Designing an antibody against an ABM domain-containing protein

How can an antibody grip a mostly helical surface crowded with carboxylates? Such groups are well hydrated and costly to bury, while the aromatic and aliphatic groups among them favor nonpolar company. This site, on an ABM domain-containing protein from a Marinimicrobia bacterium, poses both problems at once. Nothing here is measured: all structures and effects on binding are a model's predictions.

Target: MSCIVIADFFVKPGGSEEFMEWANNDIFPGTRDYEGNVSIEAYVNQDDENQITFYEEWESRKHHEVYLEFRGTDGTMDYIEKMSENPPNIRYFDK

Starting antibody Fv: VH: EVKLVESGGGLVKPGGSLKLSCAASGFTISSSTMSWIRQTPEKRLEWVATIPSVGDFTYYPDSVKGRFTISKDNARNTLYLQMSSLRSGDTALYYCTRRDEKKGAMDVWGQGTTVTVSS VL: DVLMTQTPLSLPVSLGDQASISCRSSQSSLYGNVSGPLEWYLQKPGQSPKLLIYKVSNRASGVPDRFSGSGSGTDFTLKISRVEAEDLGVYYCFQLLYRTATFGSGTKLEIK

Binder residues are marked HC (heavy chain) or LC (light chain) and numbered sequentially along each chain; unmarked residues are the target's. Initially, CDR-H2 lies against Asp74, Gly75, Thr76, Asp78 and Tyr79, and HC Glu101 meets Phe70. In CDR-L3, LC Leu96 rests on Thr73 and LC Arg99 pairs with Asp78 and Glu81. Each trial modifies the baseline, the best design so far.

Trial 1. Phenylalanine in place of LC Tyr31, with asparagine in place of LC Pro37, produces tighter predicted binding. Neither original CDR-L1 residue has a steady contact. Now the phenyl ring lies against Glu65, Leu68 and Glu69, the asparagine hydrogen-bonds to the Glu69 backbone, and LC Ser29 gains a hydrogen bond to Glu69. The loop appears to settle onto the helix, though the credit cannot be divided. Both replacements enter the baseline.

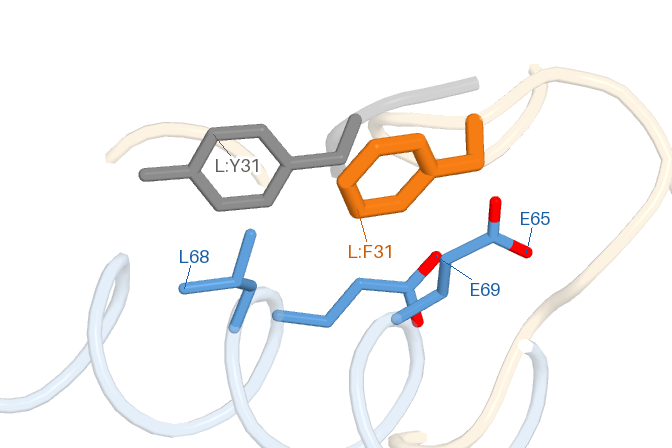
Phenylalanine in place of LC Tyr31 near Glu65, Leu68 and Glu69, with the old binder laid onto the new pose (old side chain gray, new orange, target blue). In every panel, a dashed line is a polar contact in that particular model; only those that persist from model to model count as bonds in the text.

Trial 2. Should asparagine in place of HC Tyr59 and aspartate in place of LC Ser29 be adopted, the target is predicted to be held far more weakly. No reliable pose emerges. The tyrosine hydrogen-bonds to Asp78, which a shorter side chain may not reach, and aspartate puts a negative charge where serine bonds to Glu69. Either could be responsible.

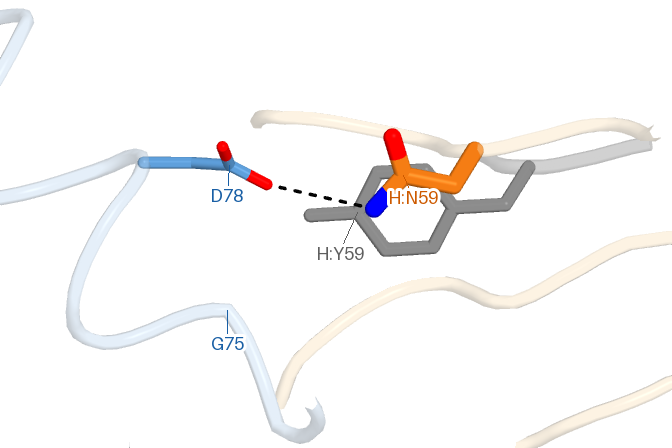
Asparagine in place of HC Tyr59, with Gly75 and Asp78.

Trial 3. Lysine in place of HC Ser53, with leucine in place of LC Phe31, likely makes a looser binder than the baseline. The serine only grazes Asp74, whereas the phenylalanine covers Glu65, Leu68 and Glu69. Leucine may fit that patch less well than a flat ring, but the pose is uncertain and the lysine's effect cannot be separated.

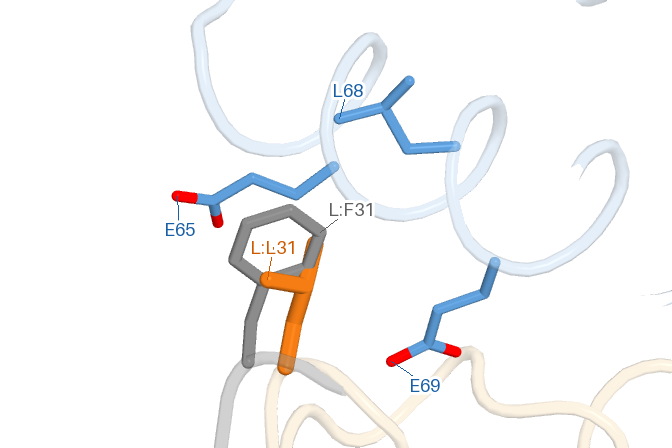
Leucine in place of LC Phe31, with Glu65, Leu68 and Glu69.

Trial 4. For alanine in place of HC Val54 and isoleucine in place of HC Phe57, the computed binding verdict is much worsened. The valine nestles among Trp22, Asp74, Gly75, Thr76 and Tyr79, and the phenylalanine leans on Asp78 and Tyr79. The variant cannot be placed confidently; shrinking both side chains plausibly removes too much nonpolar surface from CDR-H2.

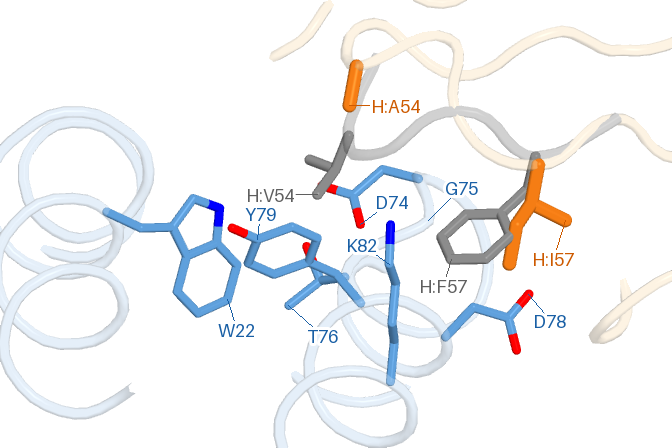
Alanine in place of HC Val54 and isoleucine in place of HC Phe57, laid onto the earlier pose with Trp22, Asp74, Gly75, Thr76, Asp78, Tyr79 and Lys82.

Trial 5. Serine in place of LC Asn37 produces about the same predicted binding as the baseline. The hydrogen bond to the Glu69 backbone gives way to a glancing contact, while HC Glu101 picks up Phe70. That bond therefore seems dispensable, or its loss is offset. Asparagine stays.

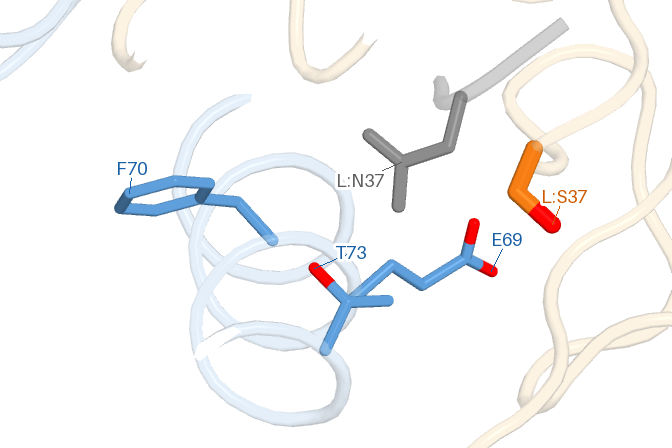
Serine in place of LC Asn37, with Glu69, Phe70 and Thr73.

Trial 6. Should tryptophan in place of HC Phe57 and phenylalanine in place of LC Leu30 be adopted, the modelled hold on the target becomes far weaker. No dependable pose results. Both replacements add bulk, one against Asp78 and Tyr79, the other where leucine brushes Leu68 and Glu69. Crowding at either position is possible.

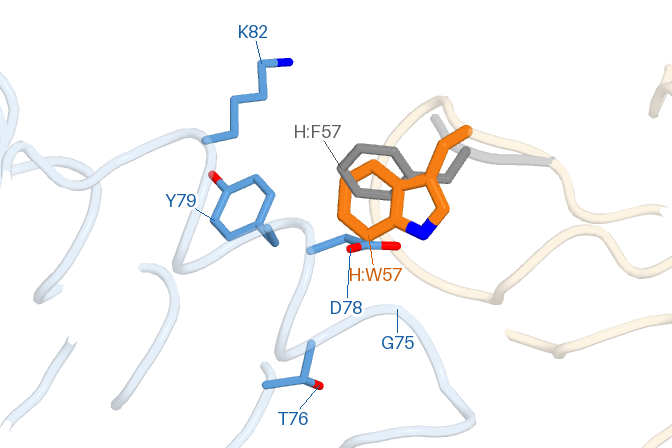
Tryptophan in place of HC Phe57, laid onto the earlier pose with Gly75, Thr76, Asp78, Tyr79 and Lys82.

Trial 7. Serine in place of HC Asp56, with asparagine in place of LC Leu30, is expected to make a much looser binder. The aspartate only skims Lys82, and the leucine skims Leu68 and Glu69. Such faint contacts do not explain why the pose becomes uncertain; either residue may help shape its loop.

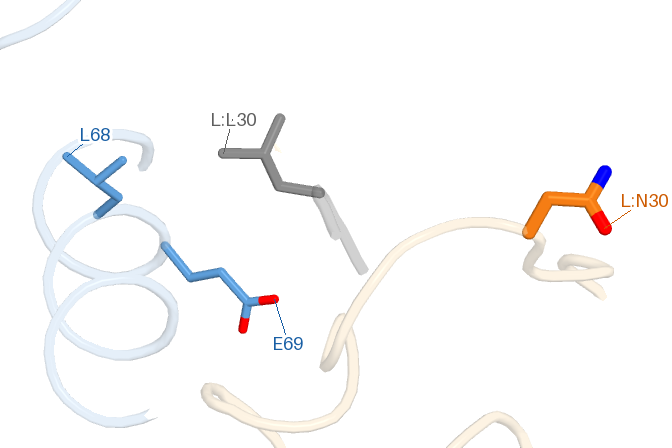
Asparagine in place of LC Leu30, laid onto the earlier pose with Leu68 and Glu69.

Trial 8. With arginine in place of LC Tyr98, the predicted binding verdict is improved. The tyrosine, in CDR-L3, has no lasting contact. Arginine forms salt bridges with Asp78 and Glu81, lies along Met77 and hydrogen-bonds to its backbone, while LC Leu30 gains a backbone hydrogen bond to Glu69. A long cation with several hydrogen-bond donors seems well matched to this acidic stretch. It joins the baseline.

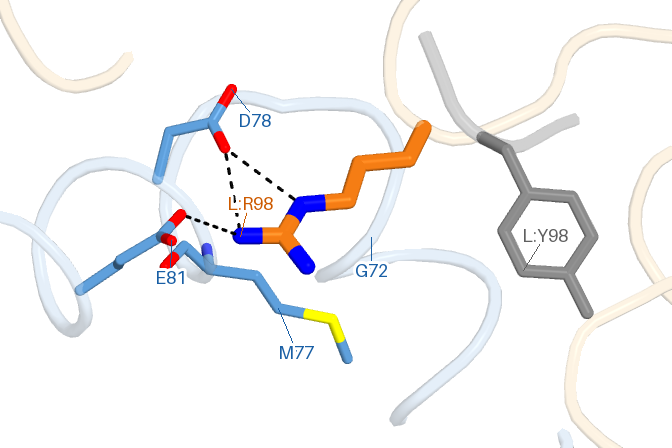
Arginine in place of LC Tyr98, with Gly72, Met77, Asp78 and Glu81.

Trial 9. Arginine in place of HC Ser53, with histidine in place of HC Phe57, produces looser predicted binding. The serine's backbone hydrogen bond to Asp74 is exchanged for a salt bridge, close to the like charge of Arg71. Histidine keeps the contact with Asp78 but loses Tyr79. Although HC Asp56 gains a salt bridge to Lys82, the lost aromatic packing or the repulsion may outweigh the gains. The baseline stands.

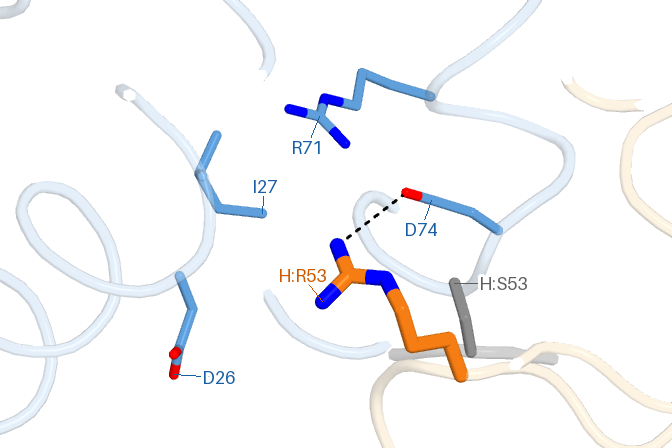
Arginine in place of HC Ser53, with Asp26, Ile27, Arg71 and Asp74.

Trial 10. Should valine in place of HC Ile29 be adopted, the target is expected to be held about equally tightly. Neither side chain at this CDR-H1 position steadily touches the target. A contact between LC Leu30 and Met77 disappears at no evident cost. Isoleucine is retained.

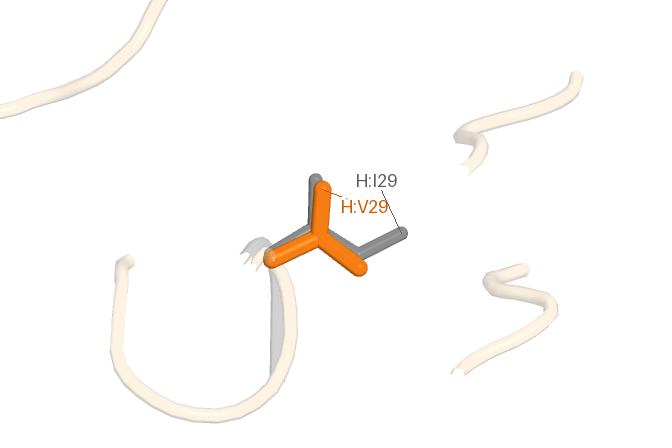
Valine in place of HC Ile29, with no target residue close enough to draw.

Trial 11. Glutamine in place of HC Asp56 likely makes a far looser binder. The slight contact with Lys82 vanishes, as do the backbone hydrogen bond from HC Ser53 to Asp74 and the packing of LC Leu30 on Met77. Since this replacement acts alone, the aspartate appears more important than its contact suggests, perhaps because its short carboxylate side chain organizes CDR-H2.

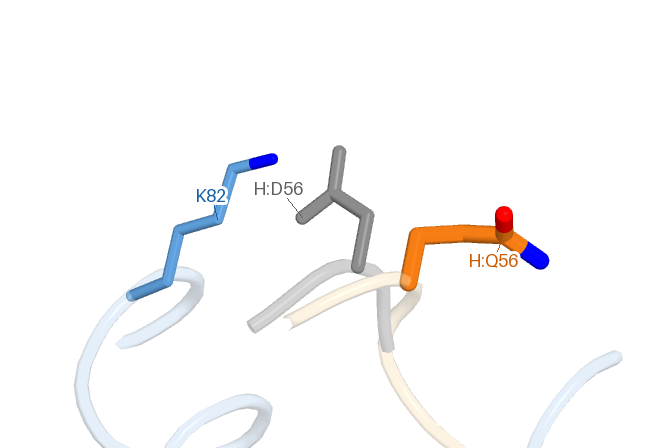
Glutamine in place of HC Asp56, with Lys82.

Trial 12. For lysine in place of HC Gly55 and tryptophan in place of LC Leu97, the modelled binding verdict is greatly worsened. Both originals sit at the fringe of the contact. Lysine now reaches Trp22 and Tyr79, and tryptophan covers Glu69, Gly72 and Met77. However, LC Ser29 and LC Leu30 lose their hydrogen bonds to Glu69, even as LC Gly36 gains one. The added bulk may displace CDR-L1, or CDR-H2 may need glycine's flexibility.

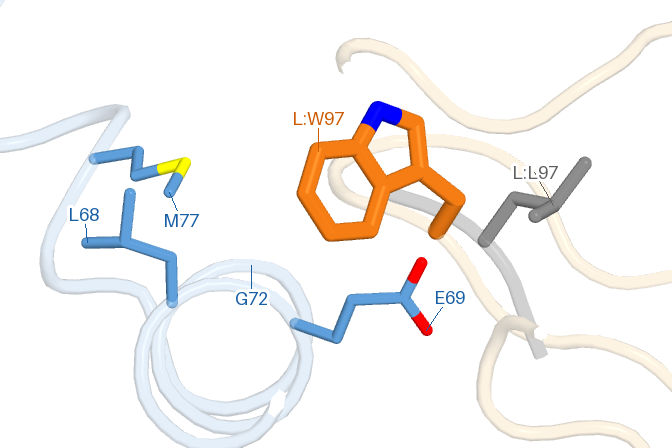
Tryptophan in place of LC Leu97, with Leu68, Glu69, Gly72 and Met77.

Trial 13. Phenylalanine in place of HC Tyr59 produces far looser predicted binding, with no trustworthy pose. Only the hydroxyl is removed, so its hydrogen bond to Asp78 is probably an anchor. This also fits trial 2, where asparagine offers a donor but lacks the reach.

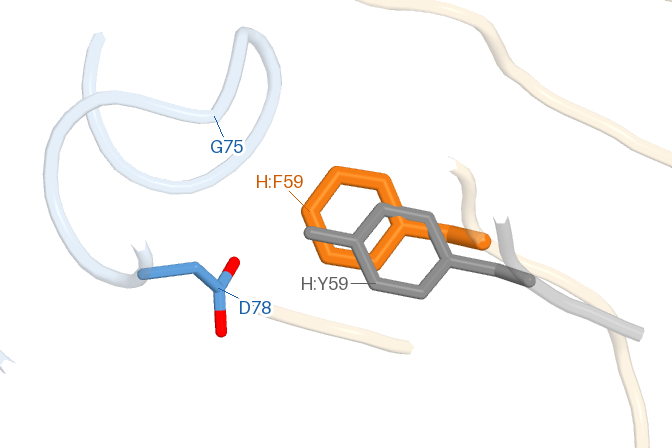
Phenylalanine in place of HC Tyr59, with Gly75 and Asp78.

Trial 14. Should leucine in place of LC Gly36 be adopted, the computed grip on the target is much weaker. Glycine makes only a marginal contact with Glu69, yet the variant finds no convincing pose. CDR-L1 may lack room for a side chain here, or need backbone angles that favor glycine.

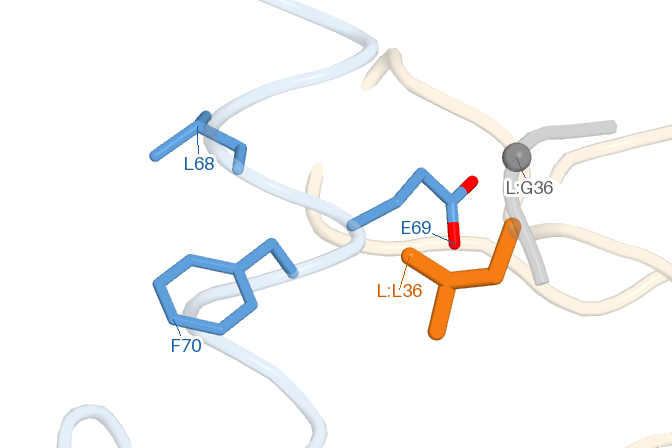
Leucine in place of LC Gly36, laid onto the earlier pose with Leu68, Glu69 and Phe70.

Trial 15. Arginine in place of HC Ser53, with lysine in place of LC Arg99, likely makes a tighter binder. The new arginine keeps serine's backbone hydrogen bond and forms salt bridges with Asp26 and Asp74, despite nearby Arg71. Lysine retains Asp78 but gives up Glu81. Elsewhere, HC Asp56 pairs with Lys82, and LC Arg98 loses its hydrogen bond to Met77. The same arginine appears in trial 9, which casts suspicion on the histidine there, though neither trial isolates it. Both replacements are carried forward.

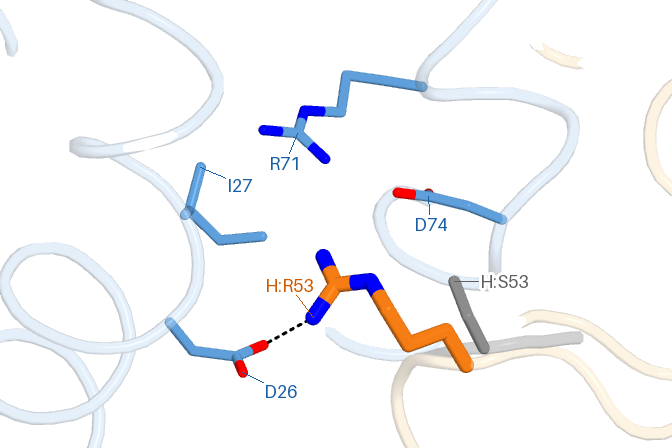
Arginine in place of HC Ser53, with Asp26, Ile27, Arg71 and Asp74.

Trial 16. With asparagine in place of both HC Arg53 and HC Phe57, the predicted binding verdict is sharply worsened. The pose becomes unreliable. A short neutral amide can reproduce neither the salt bridges to Asp26 and Asp74 nor the ring's packing on Asp78 and Tyr79, so both losses may contribute.

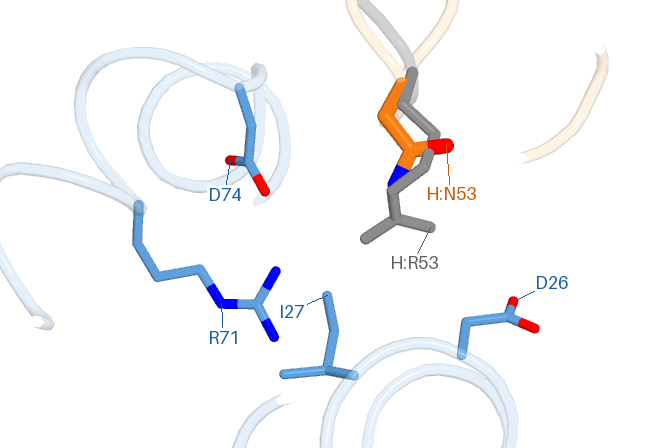
Asparagine in place of HC Arg53, with Asp26, Ile27, Arg71 and Asp74.

Trial 17. Glutamate in place of HC Asp56, with lysine in place of LC Gly36, produces much looser predicted binding. Glutamate keeps the charge but loses the salt bridge to Lys82, suggesting that length matters. Lysine preserves glycine's backbone hydrogen bond to Glu69 and adds contact with Val66. Both positions are sensitive in single replacements, so either may be at fault.

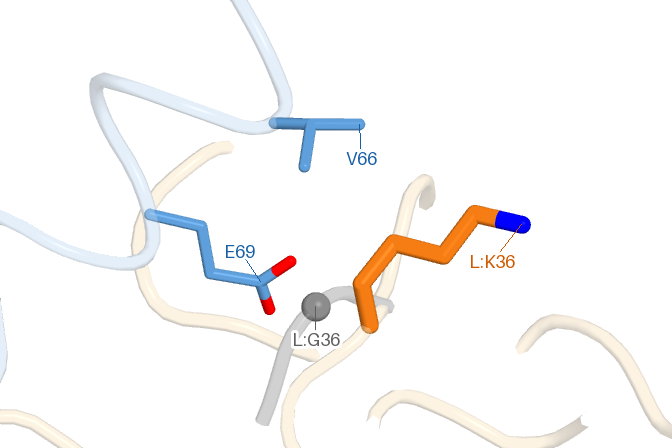
Lysine in place of LC Gly36, with Val66 and Glu69.

The best design is that of trial 15, with a confidently modelled interface and far better predicted binding than the start. It carries HC Arg53, LC Phe31, LC Asn37, LC Arg98 and LC Lys99.

Final sequence: VH: EVKLVESGGGLVKPGGSLKLSCAASGFTISSSTMSWIRQTPEKRLEWVATIPRVGDFTYYPDSVKGRFTISKDNARNTLYLQMSSLRSGDTALYYCTRRDEKKGAMDVWGQGTTVTVSS VL: DVLMTQTPLSLPVSLGDQASISCRSSQSSLFGNVSGNLEWYLQKPGQSPKLLIYKVSNRASGVPDRFSGSGSGTDFTLKISRVEAEDLGVYYCFQLLRKTATFGSGTKLEIK

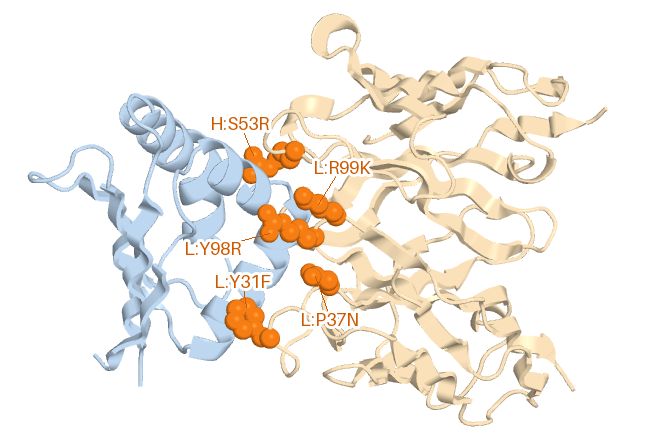
The whole final complex, target pale blue and binder pale orange, with side chains that differ from the start as orange spheres.

What does this target want? The predictions favor long cations facing its carboxylates: LC Arg98 and LC Lys99 at Asp78, and HC Arg53 at Asp26 and Asp74. They also favor the hydroxyl of HC Tyr59 at Asp78 and the short acid HC Asp56 near Lys82. The preferred designs keep nonpolar packing from HC Val54 and HC Phe57 around Tyr79, and from LC Phe31 at Leu68, with LC Ser29, LC Leu30 and LC Gly36 hydrogen-bonding to Glu69. LC position 37 accepts asparagine or serine.

Single replacements argue most clearly against removing the HC Tyr59 hydroxyl, changing HC Asp56 or enlarging LC Gly36. Paired replacements suggest, less firmly, avoiding substitutes for HC Phe57 or LC Leu30, and extra bulk at HC Gly55 or LC Leu97.